Client: The target is V-type ATP synthase subunit F from Desulfurococcales: MTAIKEEKVLVIGDPAICLIGAAAGSDFYIFRDNCEELLNYIRENIGIYGVYIVSRNVINKCKDISSELNKLDALIVIIDSPETLKKIKPKEYYEELMMKYVGMKINL

The starting minibinder is: SRLLRLTLLAFPMYQIFMANPDMTDEDFEEFAREVREAFYEEAGGGDQEVIATGYRVAAGFRELHEERKAQ

This is the structural model for those sequences.
């Protein structure tokens, strides 16, 4: 390993999004509708994660979370409601996200 | 930033999965194949850890698929 500080990713959301995050290799926090608990967790772990992936419903439920996340020196990715997606193939959407957050065109 | 790339690859798949709650088993098998193919393509023809991640992510979706069928 050539980098001491790898970008660690924390996924915050329901058990399903957390399962997929874990499968992809991220850490996770299962949100149980307790905003104060989540705030404490974030504060206790400042500096650990370079990327936070947060479901929209967490942001909607916990207004203080958005403010706290914006103070971090980290990339914040908000995962929107599925109802806004249509017939999108996974690779095409992935390329859009990479362009949006990383500025990369993914090519084989 | 390998972890970032793989995580960002997985979440569009999650969103598509959640947007299609009525997947049949046939729909799911095609979806799972697309998941594995996307990670295989991301692996650039040789990164075995990325390929293995694709299988883990597809297995995670299978667990979710079976769980929501049982409801």
């Amino acid at each position: 390993m050539t980098a001491i500080k790898e970008e660690k990713v924390l996924v915050i959301g329901d058990p399903a999004i957390c399962l997929i995050g874990a499968a992809a290799g991220s850490d996770f926090y299962i949100f149980r509708d307790n905003c104060e608990e989540l705030l404490n967790y974030i504060r206790e772990n400042i500096g650990i994660y370079g990327v936070y992936i947060v479901s929209r419903n967490v942001i909607n439920k916990c207004k203080d979370i958005s403010s706290e996340l914006n103070k971090l020196d980290a990339l914040i990715v908000i995962i929107d409601s599925p109802e806004t997606l249509k017939k999108i193939k996974p690779k095409e959407y992935y390329e859009e996200l990479m362009m949006k957050y990383v500025g990369m065109k993914i090519n084989l | 930033s390998r972890l970032l790339r793989l995580t960002l690859l997985a979440f569009p798949m999650y969103q598509i999965f959640m947007a299609n709650p009525d997947m049949t088993d046939e729909d799911f098998e095609e979806f799972a194949r697309e998941v594995r193919e996307a990670f295989y393509e991301e692996a650039g023809g040789g990164d075995q850890e990325v390929i293995a991640t694709g299988y883990r992510v597809a297995a995670g979706f299978r667990e979710l698929h079976e769980e929501r069928k049982a409801q």

Where do they meet?

Consultant: On a largely hydrophobic surface. Binder helix 1 runs across target strand residues, including Ile53 and Ile79, and helical residues such as Ile17, Pro90 and Tyr94. Binder helix 2 reaches target Lys91 and Tyr94, while helix 3 lies along the target helix from Ala16 to Ala24. Every structure and outcome here is computed, and none is measured. Each round is compared with the template, the best design so far.

Client: The first round combines Phe11→Ile in helix 1 with Leu64→Gly in helix 3. Phe11 contacts target Val11, Ile17, Gly21, Ile53 and Ile79; Leu64 covers target Ala16, Leu19 and Ile20. What do you predict for engagement?

Consultant: Probably much weaker engagement. Ile11 keeps only target Ile17 and Ile79, and Gly64 makes no lasting contact. Both substitutions shed hydrophobic surface, and glycine may loosen the helix, but their effects can't be separated.

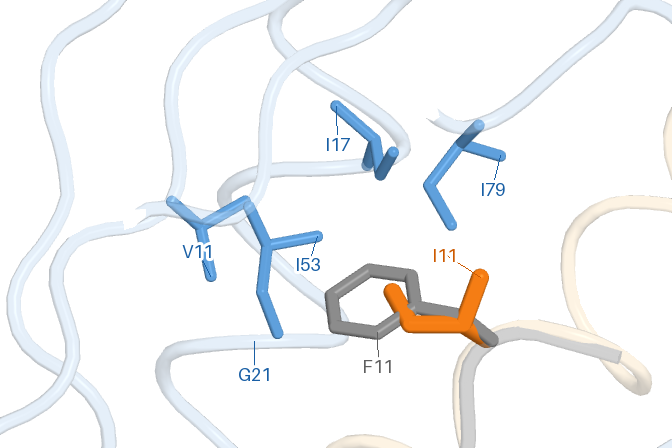
Phe11→Ile beside target Val11, Ile17, Gly21, Ile53 and Ile79, with the old side chain gray, the new one orange and target residues blue. Each close-up shows one of several predicted models, with close polar atoms joined by dashes; the text follows the consensus of the predictions, so the two can differ.

Client: Ala10 in helix 1 just grazes target Ile20 and Ala24. Is Ala10→Glu beneficial, detrimental or neutral?

Consultant: Detrimental, by prediction. Glu10 meets target Ile20 and hydrogen-bonds to the Gly21 backbone, while binder Thr7 gains a bond to target Ser26. Burying a charge in such nonpolar surroundings probably costs more than those bonds repay.

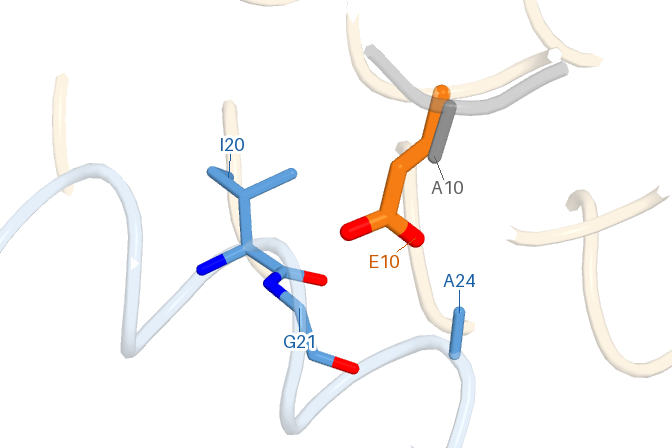
Ala10→Glu with target Ile20, Gly21 and Ala24.

Client: Tyr14 in helix 1 hydrogen-bonds to target Asp14 and rests against Ala16 and Ile17. Does Tyr14→Asp improve binding, or is it a liability?

Consultant: It's a large predicted liability. The new side chain can't be placed reliably, so any explanation is tentative: the ring is gone, and a negative charge may now face the target's own aspartate.

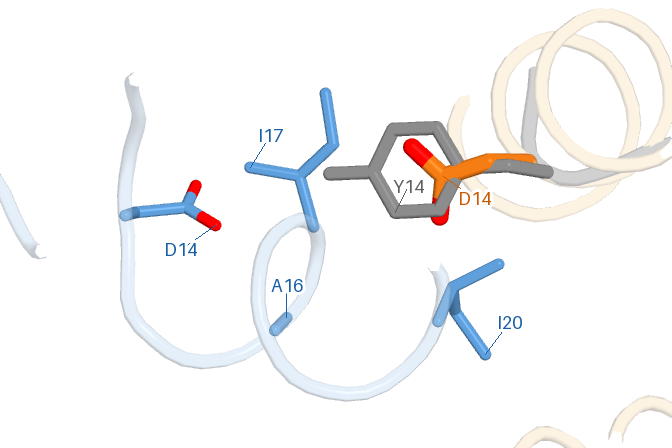
Tyr14→Asp with target Asp14, Ala16, Ile17 and Ile20.

Client: In helix 3, Val57 contacts target Ala23 and Ala24, and Phe61 contacts target Ile20. Do Val57→Ala and Phe61→Leu together improve binding?

Consultant: No, predicted binding is far worse. Ala57 only brushes target Ile20 and Ala23. Leu61 still reaches Ile20, but binder Leu64 loses it. Shrinking both side chains may leave this helix poorly seated.

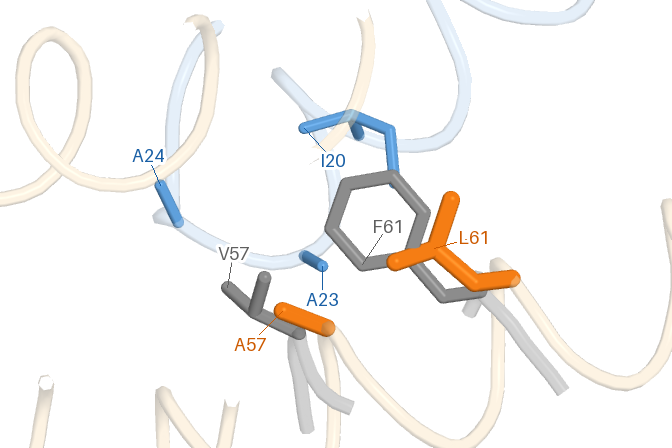
Val57→Ala and Phe61→Leu with target Ile20, Ala23 and Ala24.

Client: What follows from Phe11→Tyr, in the pocket formed by target Val11, Ile17, Gly21, Ile53 and Ile79?

Consultant: Probably weaker engagement. Tyr11 retains only target Ile79, and binder Gln15 stops packing against target Ile79 and Tyr93. The added hydroxyl seems to suit this greasy pocket poorly.

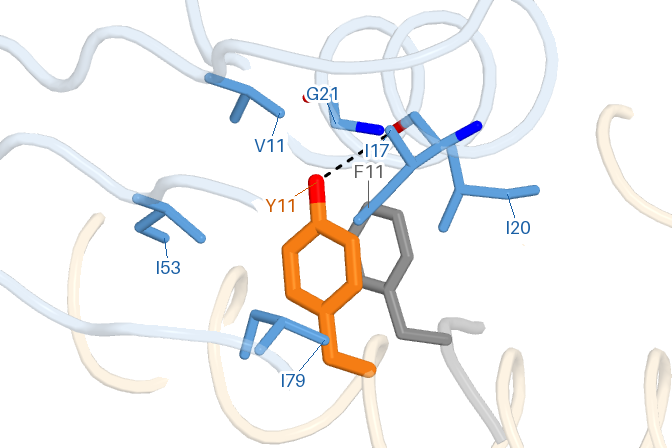
Phe11→Tyr with target Val11, Ile17, Ile20, Gly21, Ile53 and Ile79.

Client: Next come Tyr14→Thr and Glu41→Asp. Tyr14 touches target Asp14, Ala16 and Ile17, while Glu41 in helix 2 forms a salt bridge with target Lys91. Which label fits?

Consultant: Detrimental, as modelled. Asp41 keeps the bridge, but Thr14 touches only target Ile17. Losing the ring and its hydrogen bond is the likelier cause, though neither substitution appears alone.

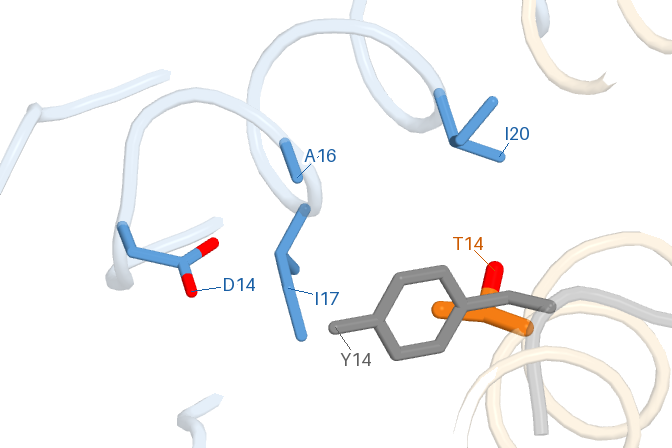
Tyr14→Thr with target Asp14, Ala16, Ile17 and Ile20.

Client: Met13 in helix 1 leans on target Pro90. Is Met13→Tyr an improvement or a liability?

Consultant: It improves predicted binding and enters the template. Tyr13 keeps target Pro90, which binder Pro12 now reaches too. Binder Thr7 bonds to target Ser26, though binder Leu8 loses target Val77. Aromatic rings often stack well against proline, which may explain the gain.

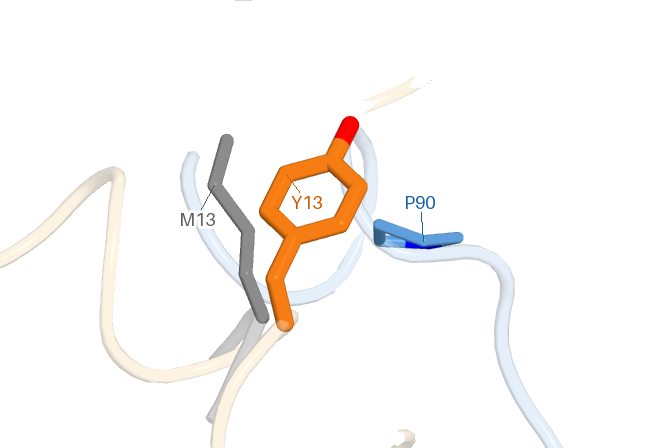
Met13→Tyr with target Pro90.

Client: Gln15 in helix 1 now bonds to the backbone of target Asp80 and contacts Leu85 and Tyr93. Does Gln15→Ala improve binding?

Consultant: No, it's roughly neutral in the prediction, so the template keeps glutamine. Ala15 touches only target Leu85. The hydrogen bond apparently adds little overall, perhaps because it merely replaces one to water.

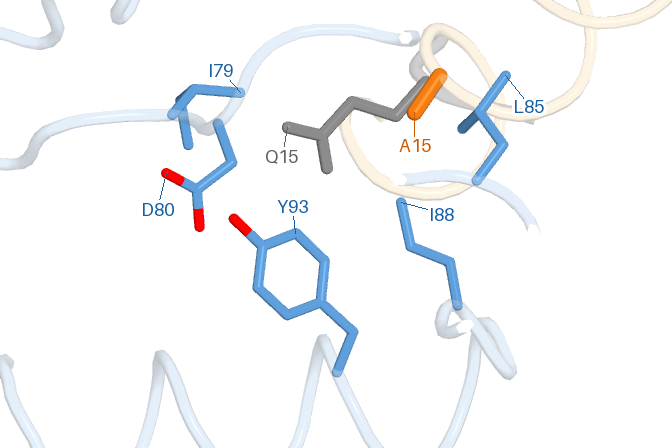
Gln15→Ala with target Ile79, Asp80, Leu85, Ile88 and Tyr93.

Client: What do you expect from Glu41→Ile with Leu64→Gly? Glu41 pairs with target Lys91, and Leu64 covers target Ala16, Leu19 and Ile20.

Consultant: Probably much weaker engagement. Neither new residue holds on to the target, so a salt bridge and a hydrophobic patch vanish together. The glycine is shared with round one, making it a suspect without clearing Ile41.

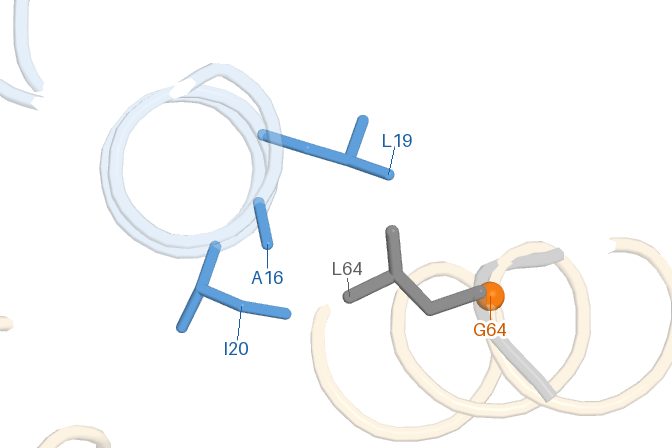
Leu64→Gly with target Ala16, Leu19 and Ile20.

Client: How would you label Gln15→Arg with Leu64→Glu? The glutamine touches target Asp80, Leu85 and Tyr93; the leucine, target Ala16, Leu19 and Ile20.

Consultant: Strongly detrimental, by prediction. Arg15 contacts target Ile79 and bonds to Tyr93 and the Ser81 backbone, while binder Met18 loses target Pro82. Glu64 keeps target Ala16 and Leu19 but loses Ile20. A charge on that hydrophobic patch is plausibly costly, though the arginine may contribute.

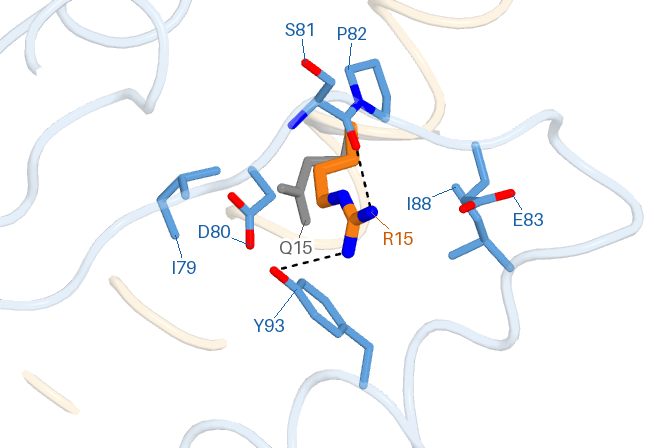
Gln15→Arg with target Ile79, Asp80, Ser81, Pro82, Glu83, Ile88 and Tyr93.

Client: In helix 3, Phe61 contacts target Ile20 and Glu63 skims target Leu19. Are Phe61→His and Glu63→Arg a help or a liability?

Consultant: Neither; the pair is predicted neutral, and the template stays. His61 keeps target Ile20, and Arg63 lies against Leu19. Binder Tyr14 trades its bond to target Asp14 for contact with Ile20. Histidine may preserve enough of the ring's packing, or the substitutions may offset each other.

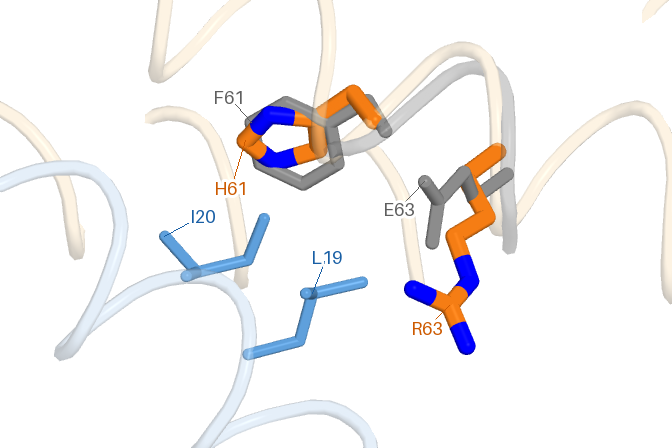
Phe61→His and Glu63→Arg with target Leu19 and Ile20.

Client: Phe11 sits among target Val11, Ile17, Ile20, Gly21, Ile53 and Ile79, while Gly60 in helix 3 hardly reaches target Leu19 and Ile20. Do Phe11→Leu and Gly60→Ala improve binding?

Consultant: Yes, in the prediction, and both join the template. Leu11 keeps target Ile17, Ile53 and Ile79, and Ala60 settles against Leu19. Leucine keeps the pocket nonpolar, while alanine adds packing and probably steadies the helix. Either could be responsible.

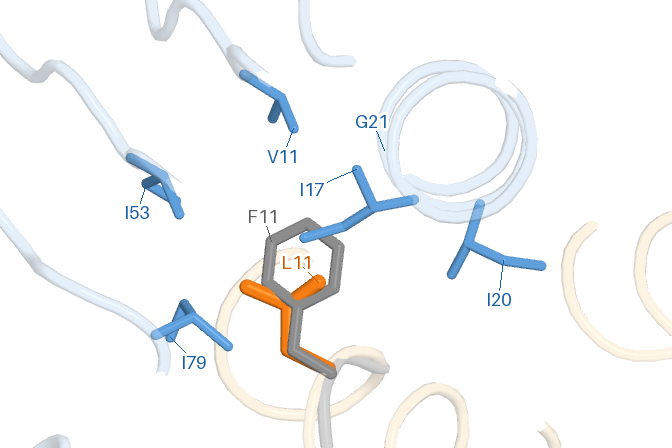
Phe11→Leu with target Val11, Ile17, Ile20, Gly21, Ile53 and Ile79.

Client: On this template, Gln15 contacts target Ile79 and bonds to the Asp80 backbone. What does Gln15→Ala do to engagement here?

Consultant: Probably stronger engagement, and Ala15 is carried forward. It touches only target Leu85, as it did when it was neutral, so contacts don't explain the difference. The substitutions at 11 and 60 may shift the fit to favor a small, helix-forming residue.

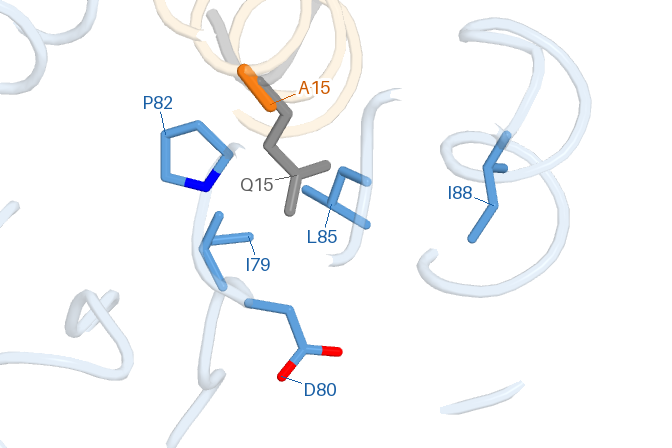
Gln15→Ala with target Ile79, Asp80, Pro82, Leu85 and Ile88.

Client: Ala15 rests on target Leu85, and Phe61 on target Ile20. Choose a label for Ala15→Gln with Phe61→Leu.

Consultant: Detrimental, as computed. Gln15 contacts target Ile79 and Leu85 and regains the Asp80 backbone bond; Leu61 keeps target Ile20. Undoing the previous gain could be explanation enough, so the leucine's share is unclear.

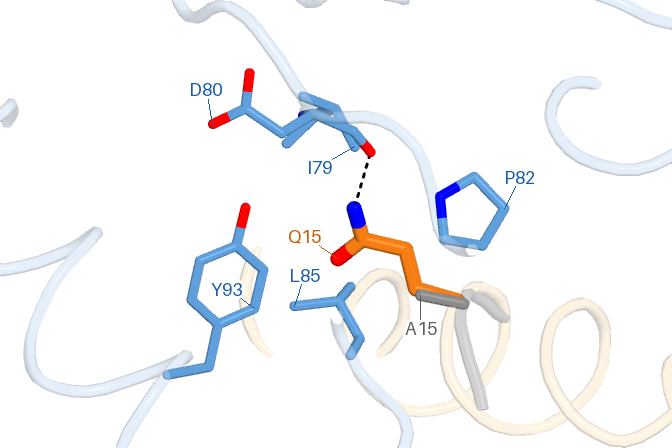
Ala15→Gln with target Ile79, Asp80, Pro82, Leu85 and Tyr93.

Client: Leu4, near the start of helix 1, meets target Val51 and Val102. Does Leu4→Phe improve binding, or is it a liability?

Consultant: It's a predicted liability. Phe4 keeps both and adds target Leu75 and Val77, so contacts alone don't account for it. The rigid ring may fit less comfortably than leucine.

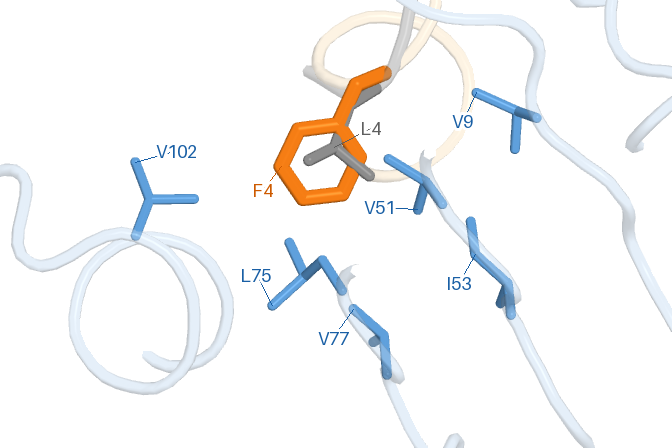
Leu4→Phe with target Val9, Val51, Ile53, Leu75, Val77 and Val102.

Client: Pro12 in helix 1 nestles against target Pro90, Tyr93 and Tyr94, and Ala15 against target Leu85. Does Pro12→Lys with Ala15→Gln improve binding?

Consultant: No, it's predicted to be roughly neutral, and the template stands. Lys12 touches only target Lys91, Gln15 reaches target Ile79, Leu85 and Tyr93, and binder Tyr13 loses target Pro90. Since glutamine alone is less favorable here, lysine may compensate, perhaps by removing a proline from the helix.

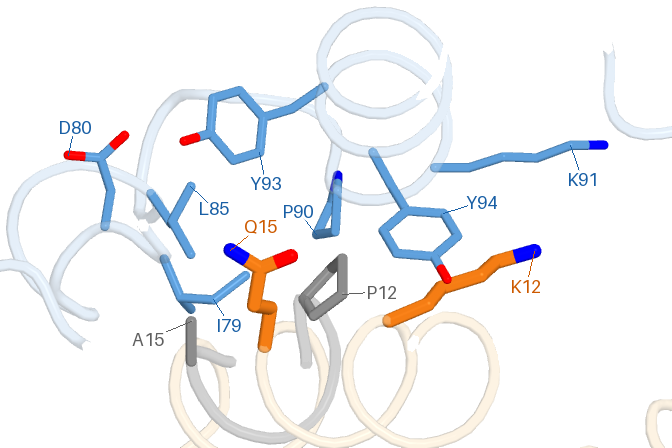
Pro12→Lys and Ala15→Gln with target Ile79, Asp80, Leu85, Pro90, Lys91, Tyr93 and Tyr94.

Client: Leu64 still covers target Ala16, Leu19 and Ile20. What do you predict for Leu64→Ala?

Consultant: Probably weaker engagement. Ala64 only grazes target Leu19, and binder Tyr14 loses target Ile20. Alanine suits helices, so this isolated substitution suggests that leucine's hydrophobic bulk itself matters.

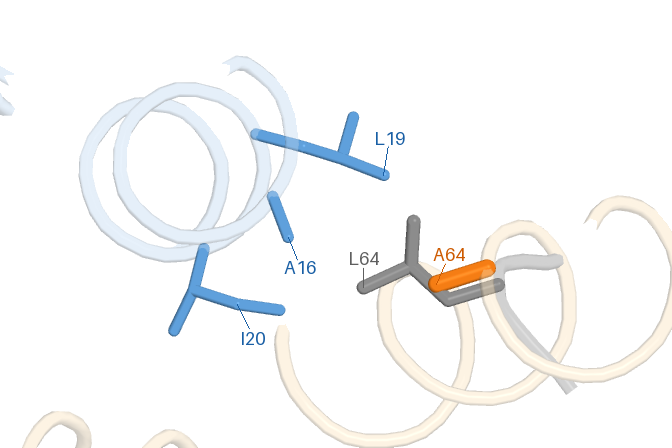
Leu64→Ala with target Ala16, Leu19 and Ile20.

Client: Which design comes out best overall?

Consultant: The template from round thirteen, carrying Phe11→Leu, Met13→Tyr, Gln15→Ala and Gly60→Ala. It is predicted to bind far better than the start, with a confidently modelled interface: SRLLRLTLLALPYYAIFMANPDMTDEDFEEFAREVREAFYEEAGGGDQEVIATGYRVAAAFRELHEERKAQ

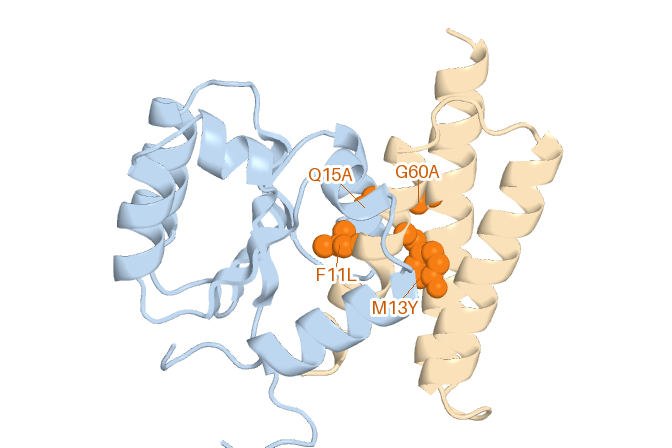
The whole final complex, with the target pale blue, the binder pale orange and side chains that differ from the start as orange spheres.

Client: So what does this target want from a binder?

Consultant: The predictions favor well-fitted hydrophobic side chains. In helix 1, that means leucine at 4, a nonpolar residue such as leucine at 11 against target Ile17, Ile53 and Ile79, and tyrosine at 13 against target Pro90. They favor tyrosine at 14 beside target Asp14 and Ile17, and small residues at 10 and, in the final context, 15.

In helix 3, they favor Leu64 over target Ala16, Leu19 and Ile20. Val57, Ala60, a ring at 61 and an acid at 41 facing target Lys91 also look worth keeping, though that evidence comes only from paired substitutions.

They disfavor acids at 10 and 14, and probably 64, a hydroxyl in the pocket at 11, phenylalanine at 4, and trimming Leu64. Extra contacts or hydrogen bonds alone don't reliably improve predicted binding.